Antibody Fv design against a peptidylprolyl isomerase

The surface covered on the target, a peptidylprolyl isomerase, was a patch of aromatic and aliphatic side chains bordered by charged residues and glycine-containing loops. All structures and binding effects described here came from computational prediction, and none was measured.

Target sequence: MSLQIEVTQKGNGDREAKAGDNVSVHYRGALASNGEKFDASHDRSKPLAFKLGAGQAIQGWDQGISGMVVGEKRKLTIPPSLGYGNQKVGPIPAGSILGTNQTVIPV

Starting Fv: VH: QVQLKESGPGLVAPSQSLSITCTVSGFSLTSYYVHWVRQPPGKGLEWLGVIYSGGGTDYNSALMSRLSINRDNSKSQVFLKLNSLQTDDTAIYYCARGDGLFTASEGYWGQGTLVTVSA VL: DIQMTQSPASLSASVGETVTITCRASENVRFLLAWYQHKQGKSPQLLVYNISILAEGVPSRFSGSGSGTQFSLKINSLQPEDFGSYYCQHGYRSPYTFGGGTKLEIK

Folding the sequences together gives this model.
Amino acid sequence: MSLQIEVTQKGNGDREAKAGDNVSVHYRGALASNGEKFDASHDRSKPLAFKLGAGQAIQGWDQGISGMVVGEKRKLTIPPSLGYGNQKVGPIPAGSILGTNQTVIPV
Amino acid sequence: QVQLKESGPGLVAPSQSLSITCTVSGFSLTSYYVHWVRQPPGKGLEWLGVIYSGGGTDYNSALMSRLSINRDNSKSQVFLKLNSLQTDDTAIYYCARGDGLFTASEGYWGQGTLVTVSA
Amino acid sequence: DIQMTQSPASLSASVGETVTITCRASENVRFLLAWYQHKQGKSPQLLVYNISILAEGVPSRFSGSGSGTQFSLKINSLQPEDFGSYYCQHGYRSPYTFGGGTKLEIK
Repeated sequence: MSLQIEVTQKGNGDREAKAGDNVSVHYRGALASNGEKFDASHDRSKPLAFKLGAGQAIQGWDQGISGMVVGEKRKLTIPPSLGYGNQKVGPIPAGSILGTNQTVIPV
Repeated sequence: QVQLKESGPGLVAPSQSLSITCTVSGFSLTSYYVHWVRQPPGKGLEWLGVIYSGGGTDYNSALMSRLSINRDNSKSQVFLKLNSLQTDDTAIYYCARGDGLFTASEGYWGQGTLVTVSA
Repeated sequence: DIQMTQSPASLSASVGETVTITCRASENVRFLLAWYQHKQGKSPQLLVYNISILAEGVPSRFSGSGSGTQFSLKINSLQPEDFGSYYCQHGYRSPYTFGGGTKLEIK
């Protein structure tokens, strides 16, 4: 399967995130198979900041966050090849499809 | 403020069991990971294990037959137990908060507690 | 288990110099690589995560780089407070091993 991108809330601007930008996101990550949460920035009250397109996050995020505007929300369904592949990473089983919801916030 | 503090026995005899308590404040154990790390005298850092936000655990493969990690979320405590102690288990033991899978790092650490294993 | 080979084991440098510490992983660890500073009598302190993202409050004279199996920590314009030990750690698959450490002494 390929990366699936669903815009779930429209953003409030016209500047799109592009490769090379520093972005800040709030997110929730869960296993697509059963909905079990494995990470969430809101639980920590701190967004994750990273450079988009620079391999500082999983490939599914580098591809799926590209084009987001501030306040936009997306649901990503991330195949293993764009996630953690055939490797158990923490509580995530090998070969997992990941579901993430994220929003871009002002830096 | 995020804080972690280790409380351990100080001196323990060989063949006995070590128990260390990590008491945390400023965050929920169900939202973060807690790692255990030790440093033997004159040596580097050695990762021991982790308890994930959902309660699952992973351990250092060399120690996994002797090591367990448990927690009590309501008391904000994480417990390390190491059985069948040897003198080379002497080390400073740390607990540390992990920030999640997408950041794969330990951003907050306790002050550490020295455990000496000696006859 | 993934071995992290760190070099040099020790290093002396003068204030104002630039130093580089390297870390080699025995397997590809993706972006899941962090650097820590450990000063005697203190707890370890996170400097860099996800290869090159500076932790909050860390001076910009620190930088991380690398990919896959080869990583570097660079300290520009070395300051007296930078002395101590430095460790890399991967977070790809358990056990999450550390490098052997580098002791940095300031002349």

Numbering runs sequentially along each chain. Antibody residues are marked heavy-chain or light-chain, and all others belong to the target. Each mutant was compared with the parent sequence, meaning the best design at that point.

Heavy-chain L101F + light-chain Y92I replaced a leucine that grazed F38, D39 and Y84 and a tyrosine lying against Q87 and V89. Computed against the parent sequence, the pair was negative for binding. The phenylalanine reached Y27 and W61, and the isoleucine added a backbone hydrogen bond with G90, gains that left the decline unexplained.

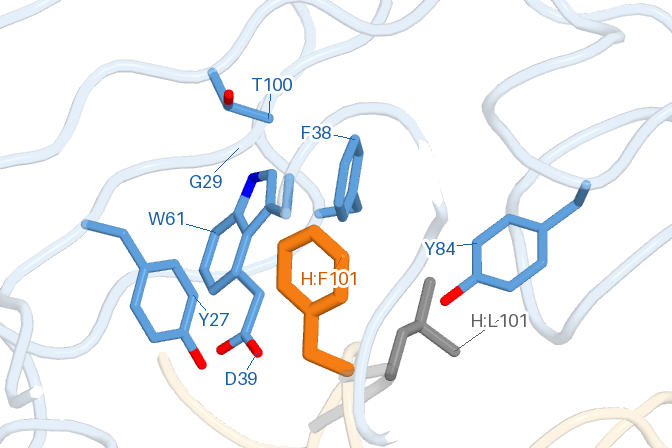
Heavy-chain L101F near Y27, F38 and W61, with the old side chain gray, the new one orange and target residues blue. Only one of the repeated predictions is pictured each time, with dashes for its possible hydrogen bonds; some don't hold up in repeat predictions, and the text doesn't count them.

Heavy-chain Y52P + T103S + light-chain L32I changed, respectively, a tyrosine resting on G90 and P91, a threonine without steady contact and a leucine brushing Y84. Predicted affinity fell sharply. The proline only grazed P91, the other new residues made no steady contact, and the pose shifted. Losing the aromatic ring may have unseated the antibody.

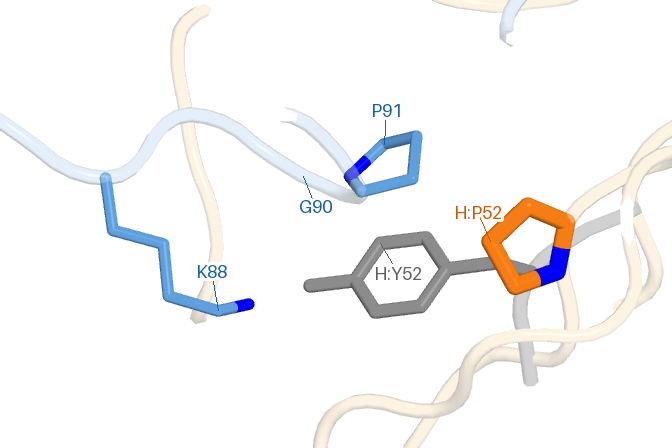
Heavy-chain Y52P beside K88, G90 and P91.

Heavy-chain Y52E + light-chain R93K replaced the same tyrosine and an arginine lying against Q87. The modelled mutant engaged the target less strongly than the parent sequence. Lysine still met Q87, but glutamate kept only G90, and hydrogen bonds to the target backbone disappeared elsewhere. A flexible acid probably covered P91 poorly compared with a flat ring.

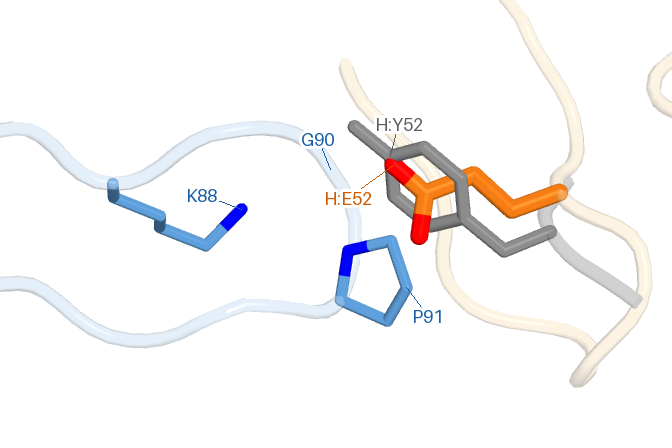
Heavy-chain Y52E beside K88, G90 and P91.

Heavy-chain S31D + F102M altered a serine without steady contact and a phenylalanine skimming Y84. Checked in silico, this looked like a wash. The aspartate sat against the like-charged D43, while methionine lightly touched Y27 and L48. Either both mattered little or their effects cancelled.

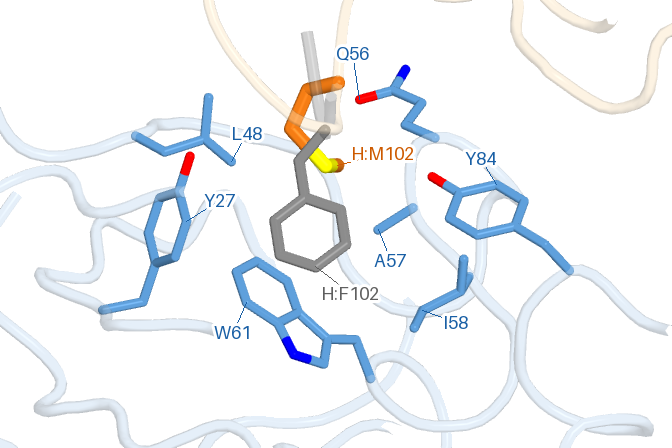
Heavy-chain F102M among Y27, L48 and Y84.

Heavy-chain Y32T + light-chain G91I changed residues in glancing contact with D43 and V89, respectively. The computed effect on binding was positive, and this mutant became the parent sequence. Threonine made no steady contact and isoleucine still only brushed V89, so the contacts did not explain the gain.

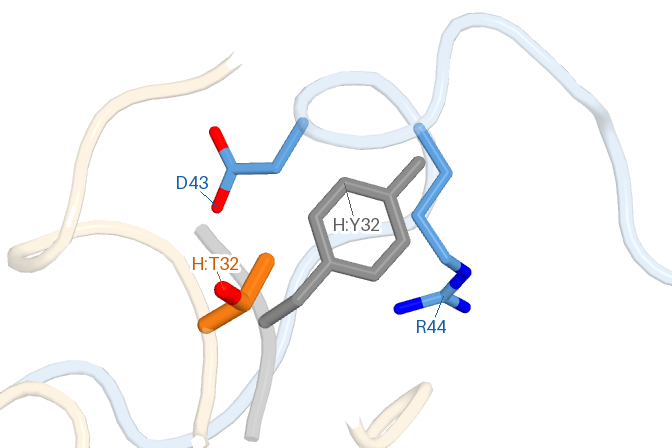
Heavy-chain Y32T near D43 and R44.

Heavy-chain L101P replaced a leucine that now lay against F38, V89 and I92, its backbone hydrogen-bonded to D39. Predicted affinity rose, and the replacement was kept. Proline nestled against F38, D39 and I92, the backbone bond moved to Y84, and heavy-chain D99 gained a salt bridge with R44. Proline probably favored a loop shape better suited to this surface.

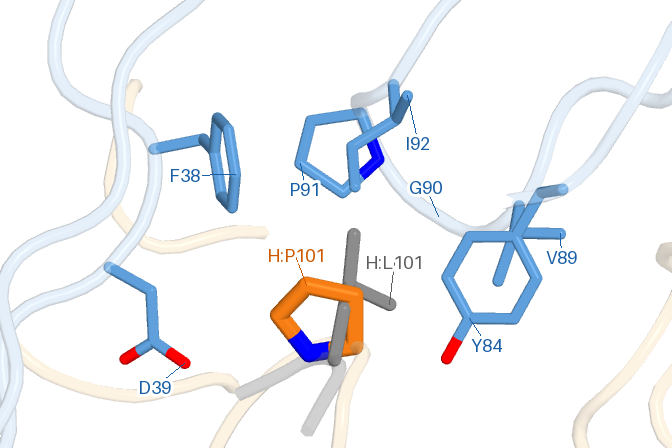
Heavy-chain L101P among F38, D39, Y84 and I92.

Heavy-chain F102M + light-chain R30M + S52A replaced a phenylalanine now surrounded by Y27, F38, I58, W61 and Y84, an arginine hydrogen-bonded to Q59 and the G83 backbone, and a serine bonded to Q56. The mutant was predicted to engage the target more strongly and became the parent sequence. Heavy-chain M102 lay against Y27, I58 and W61 with a backbone bond to D39, light-chain M30 met Y84, and the alanine grazed Q56. Flexible nonpolar side chains may have suited this aromatic patch, though no single replacement could be credited.

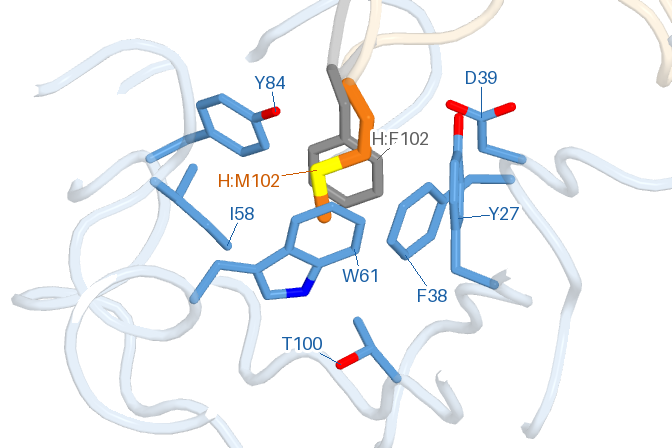
Heavy-chain F102M among Y27, D39, I58 and W61.

Heavy-chain Y33D + D99R + G100D changed a tyrosine touching P91 and bonded to the F38 backbone, the aspartate paired with R44, and a glycine skimming F38, D39 and R44. In silico, this looked like a large downgrade. Heavy-chain D33 and R99 made no steady contact, while heavy-chain D100 paired with R44 but sat close to D39. Lost packing and charge repulsion probably both contributed.

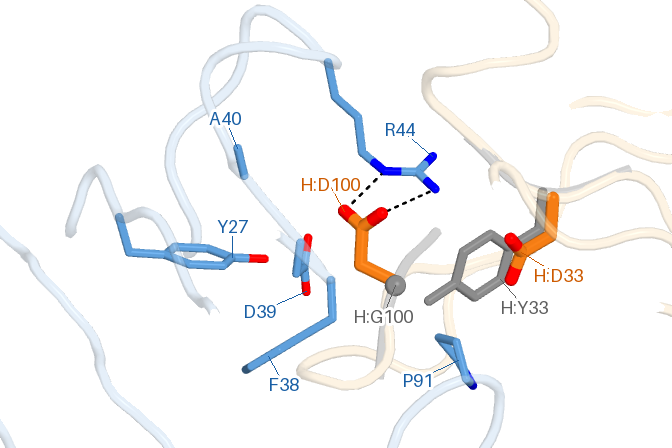
Heavy-chain G100D + Y33D near F38, D39, R44 and P91.

Heavy-chain Y52E + P101I replaced the tyrosine over G90 and P91 and the proline against F38, D39, Y84 and I92. The computed result was negative for binding. Glutamate only brushed K88 and G90, the isoleucine backbone bonded to D39 in place of Y84, and heavy-chain D58 lost its salt bridge with K88. Either replacement could have been responsible.

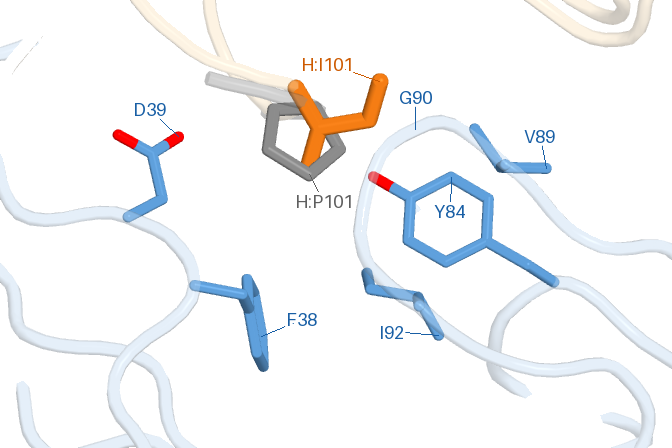
Heavy-chain P101I among F38, D39, V89 and I92.

Light-chain N50S shortened an asparagine hydrogen-bonded to the Q56 backbone. Predicted affinity fell relative to the parent sequence. Serine still touched Q56 but made no hydrogen bond, suggesting that the longer amide supplied the necessary reach.

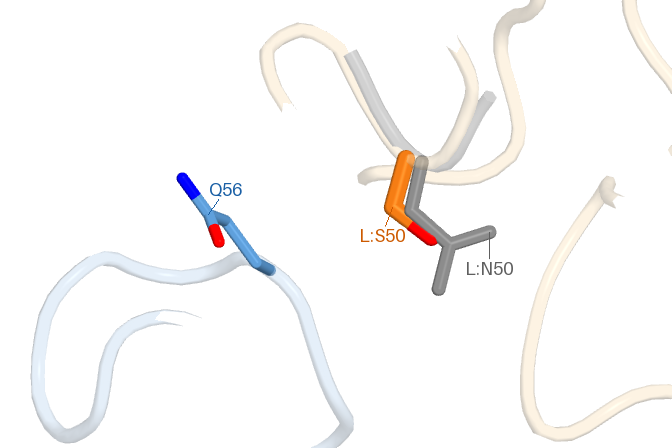
Light-chain N50S beside Q56.

Heavy-chain P101G removed the ring lying against F38, D39, Y84 and I92. The modelled mutant engaged the target about as strongly as the parent sequence, which was retained. Glycine preserved the backbone bond to Y84, and heavy-chain M102 picked up F38. Backbone geometry therefore seemed more important here than side-chain bulk.

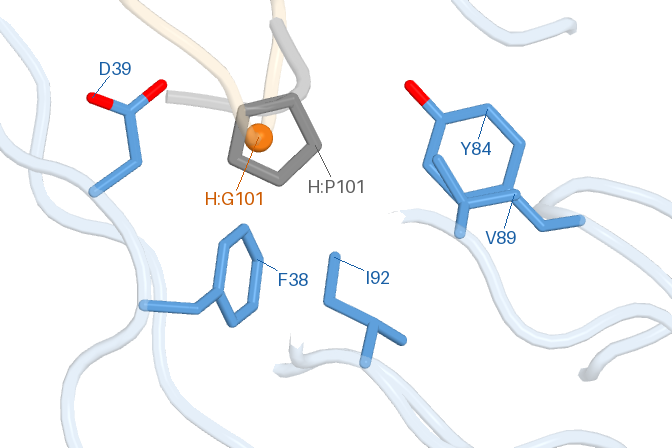
Heavy-chain P101G among F38, D39 and Y84.

Heavy-chain R97D + light-chain N50D + Y92Q changed an arginine against R44, the asparagine bonded to Q56, and the tyrosine on Q87 and V89. Checked computationally, this looked like a severe downgrade. The antibody could not be placed reliably on the target, so no contacts were available to explain the loss.

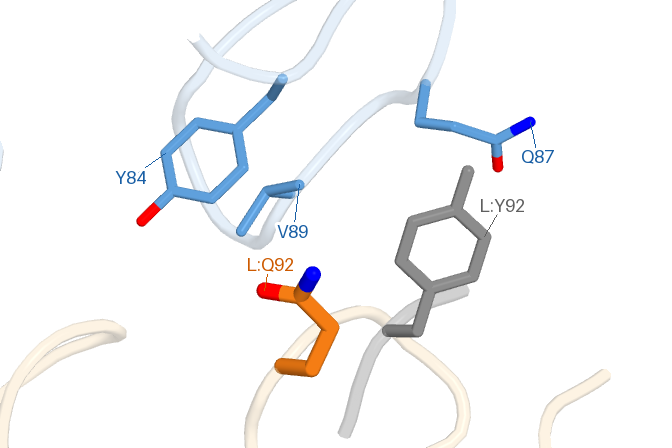
Light-chain Y92Q with Y84, Q87 and V89.

Light-chain Y96A removed a tyrosine hydrogen-bonded to the G90 backbone. Computed binding was essentially flat, and the parent sequence stayed. Alanine made no steady contact, so that bond apparently contributed little.

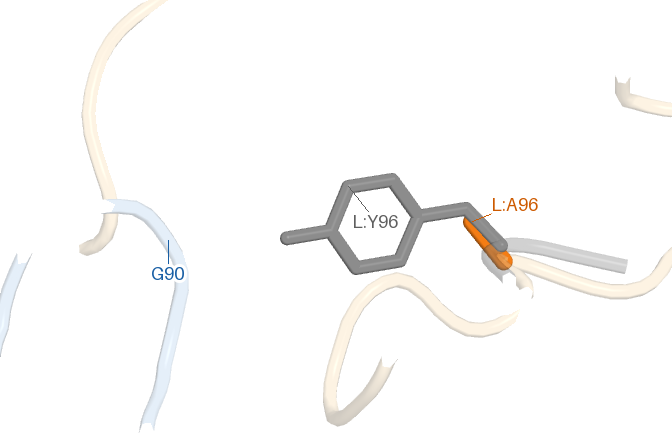
Light-chain Y96A near G90.

Heavy-chain Y33F + light-chain F31Y removed the hydroxyl bonded to the F38 backbone and added one to a ring lying against Q56, A57, I58 and Y84. Predicted affinity stayed about level, and neither replacement was kept. Both rings held their packing, with the bond to F38 lost and one to Y84 gained. The rings probably mattered more than their hydroxyls.

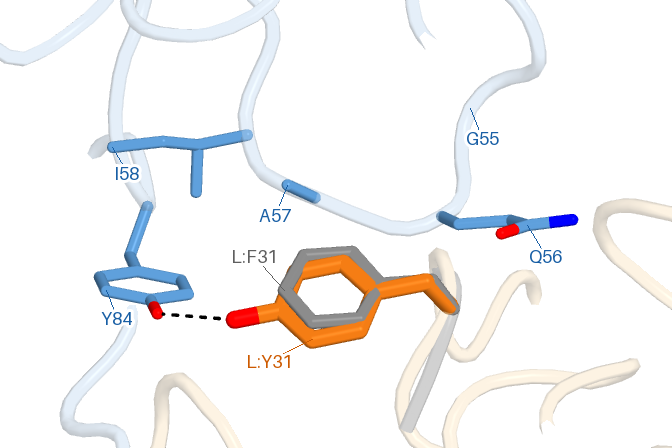
Light-chain F31Y among Q56, A57, I58 and Y84.

Heavy-chain D58I + D99P replaced the aspartates paired with K88 and R44. In the model, this mutant engaged the target less strongly than the parent sequence. Isoleucine only skimmed K88 and G90, and proline made no steady contact. Heavy-chain E106 paired with R44 instead, apparently without making up for the lost salt bridges or any change in loop shape.

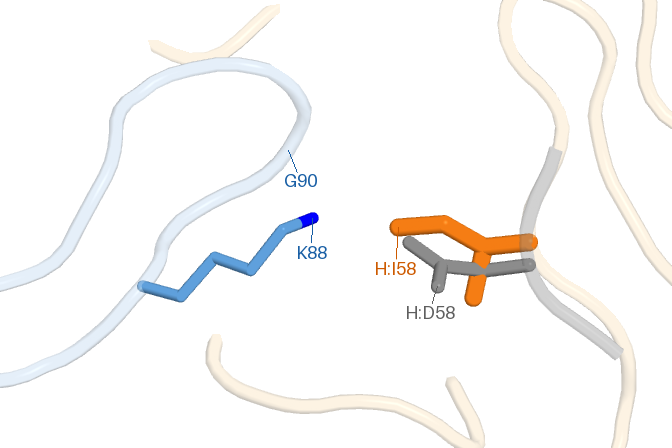
Heavy-chain D58I near K88 and G90.

Heavy-chain Y33F alone altered the tyrosine that touched P91 and bonded to the F38 backbone. In silico, it looked like a wash, and the parent sequence stood. Phenylalanine kept the P91 contact, which suggested that the hydrogen bond was dispensable.

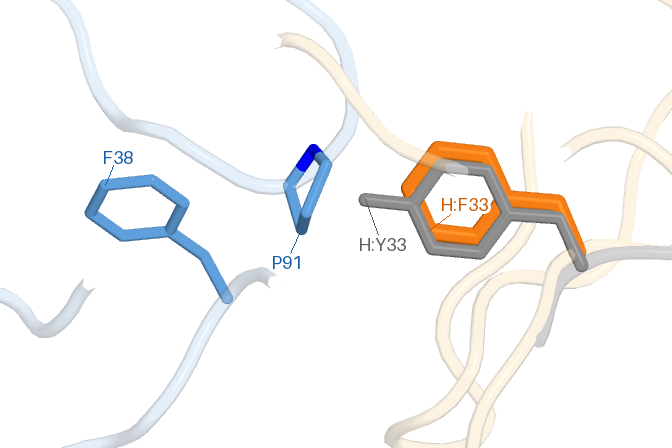
Heavy-chain Y33F beside F38 and P91.

The best design carried heavy-chain Y32T + L101P + F102M and light-chain R30M + S52A + G91I. It was predicted to bind far better than the starting Fv, with a confidently modelled interface.

Final Fv: VH: QVQLKESGPGLVAPSQSLSITCTVSGFSLTSTYVHWVRQPPGKGLEWLGVIYSGGGTDYNSALMSRLSINRDNSKSQVFLKLNSLQTDDTAIYYCARGDGPMTASEGYWGQGTLVTVSA VL: DIQMTQSPASLSASVGETVTITCRASENVMFLLAWYQHKQGKSPQLLVYNIAILAEGVPSRFSGSGSGTQFSLKINSLQPEDFGSYYCQHIYRSPYTFGGGTKLEIK

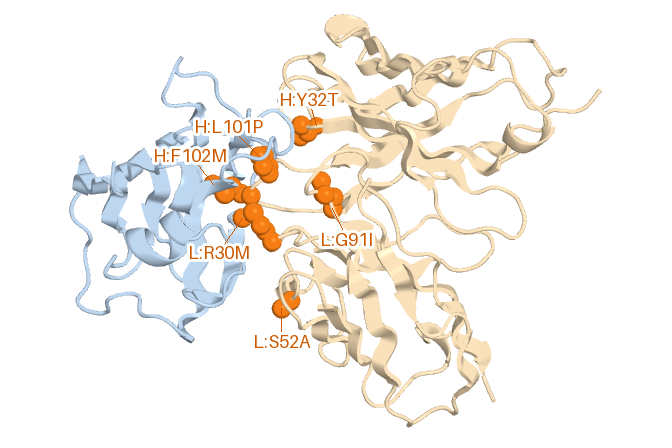
The final complex, with the target pale blue, the antibody pale orange and side chains that differ from the start as orange spheres.

At the center of the site, the predictions favored proline or glycine at heavy-chain 101, both of which allowed a backbone bond to Y84. They also favored nonpolar coverage of the aromatic patch, supplied by heavy-chain M102 against Y27, I58 and W61 and by light-chain M30 against Y84, although neither methionine was tested alone. Around the edge, the preferred designs had aromatic rings at heavy-chain 33 and 52 over P91, at light-chain 31 along Q56 to I58, and at light-chain 92 against Q87 and V89. They also kept light-chain N50 for the Q56 backbone and acids at heavy-chain 58 and 99 for K88 and R44. The hydrogen bonds from heavy-chain Y33 and light-chain Y96 each appeared optional.

The predictions disfavored shortening light-chain N50 to serine. On the weaker evidence of combined replacements, they also argued against bulky side chains at heavy-chain 101, removing the rings over P91, giving up the salt-bridging acids, and placing an acid beside D39.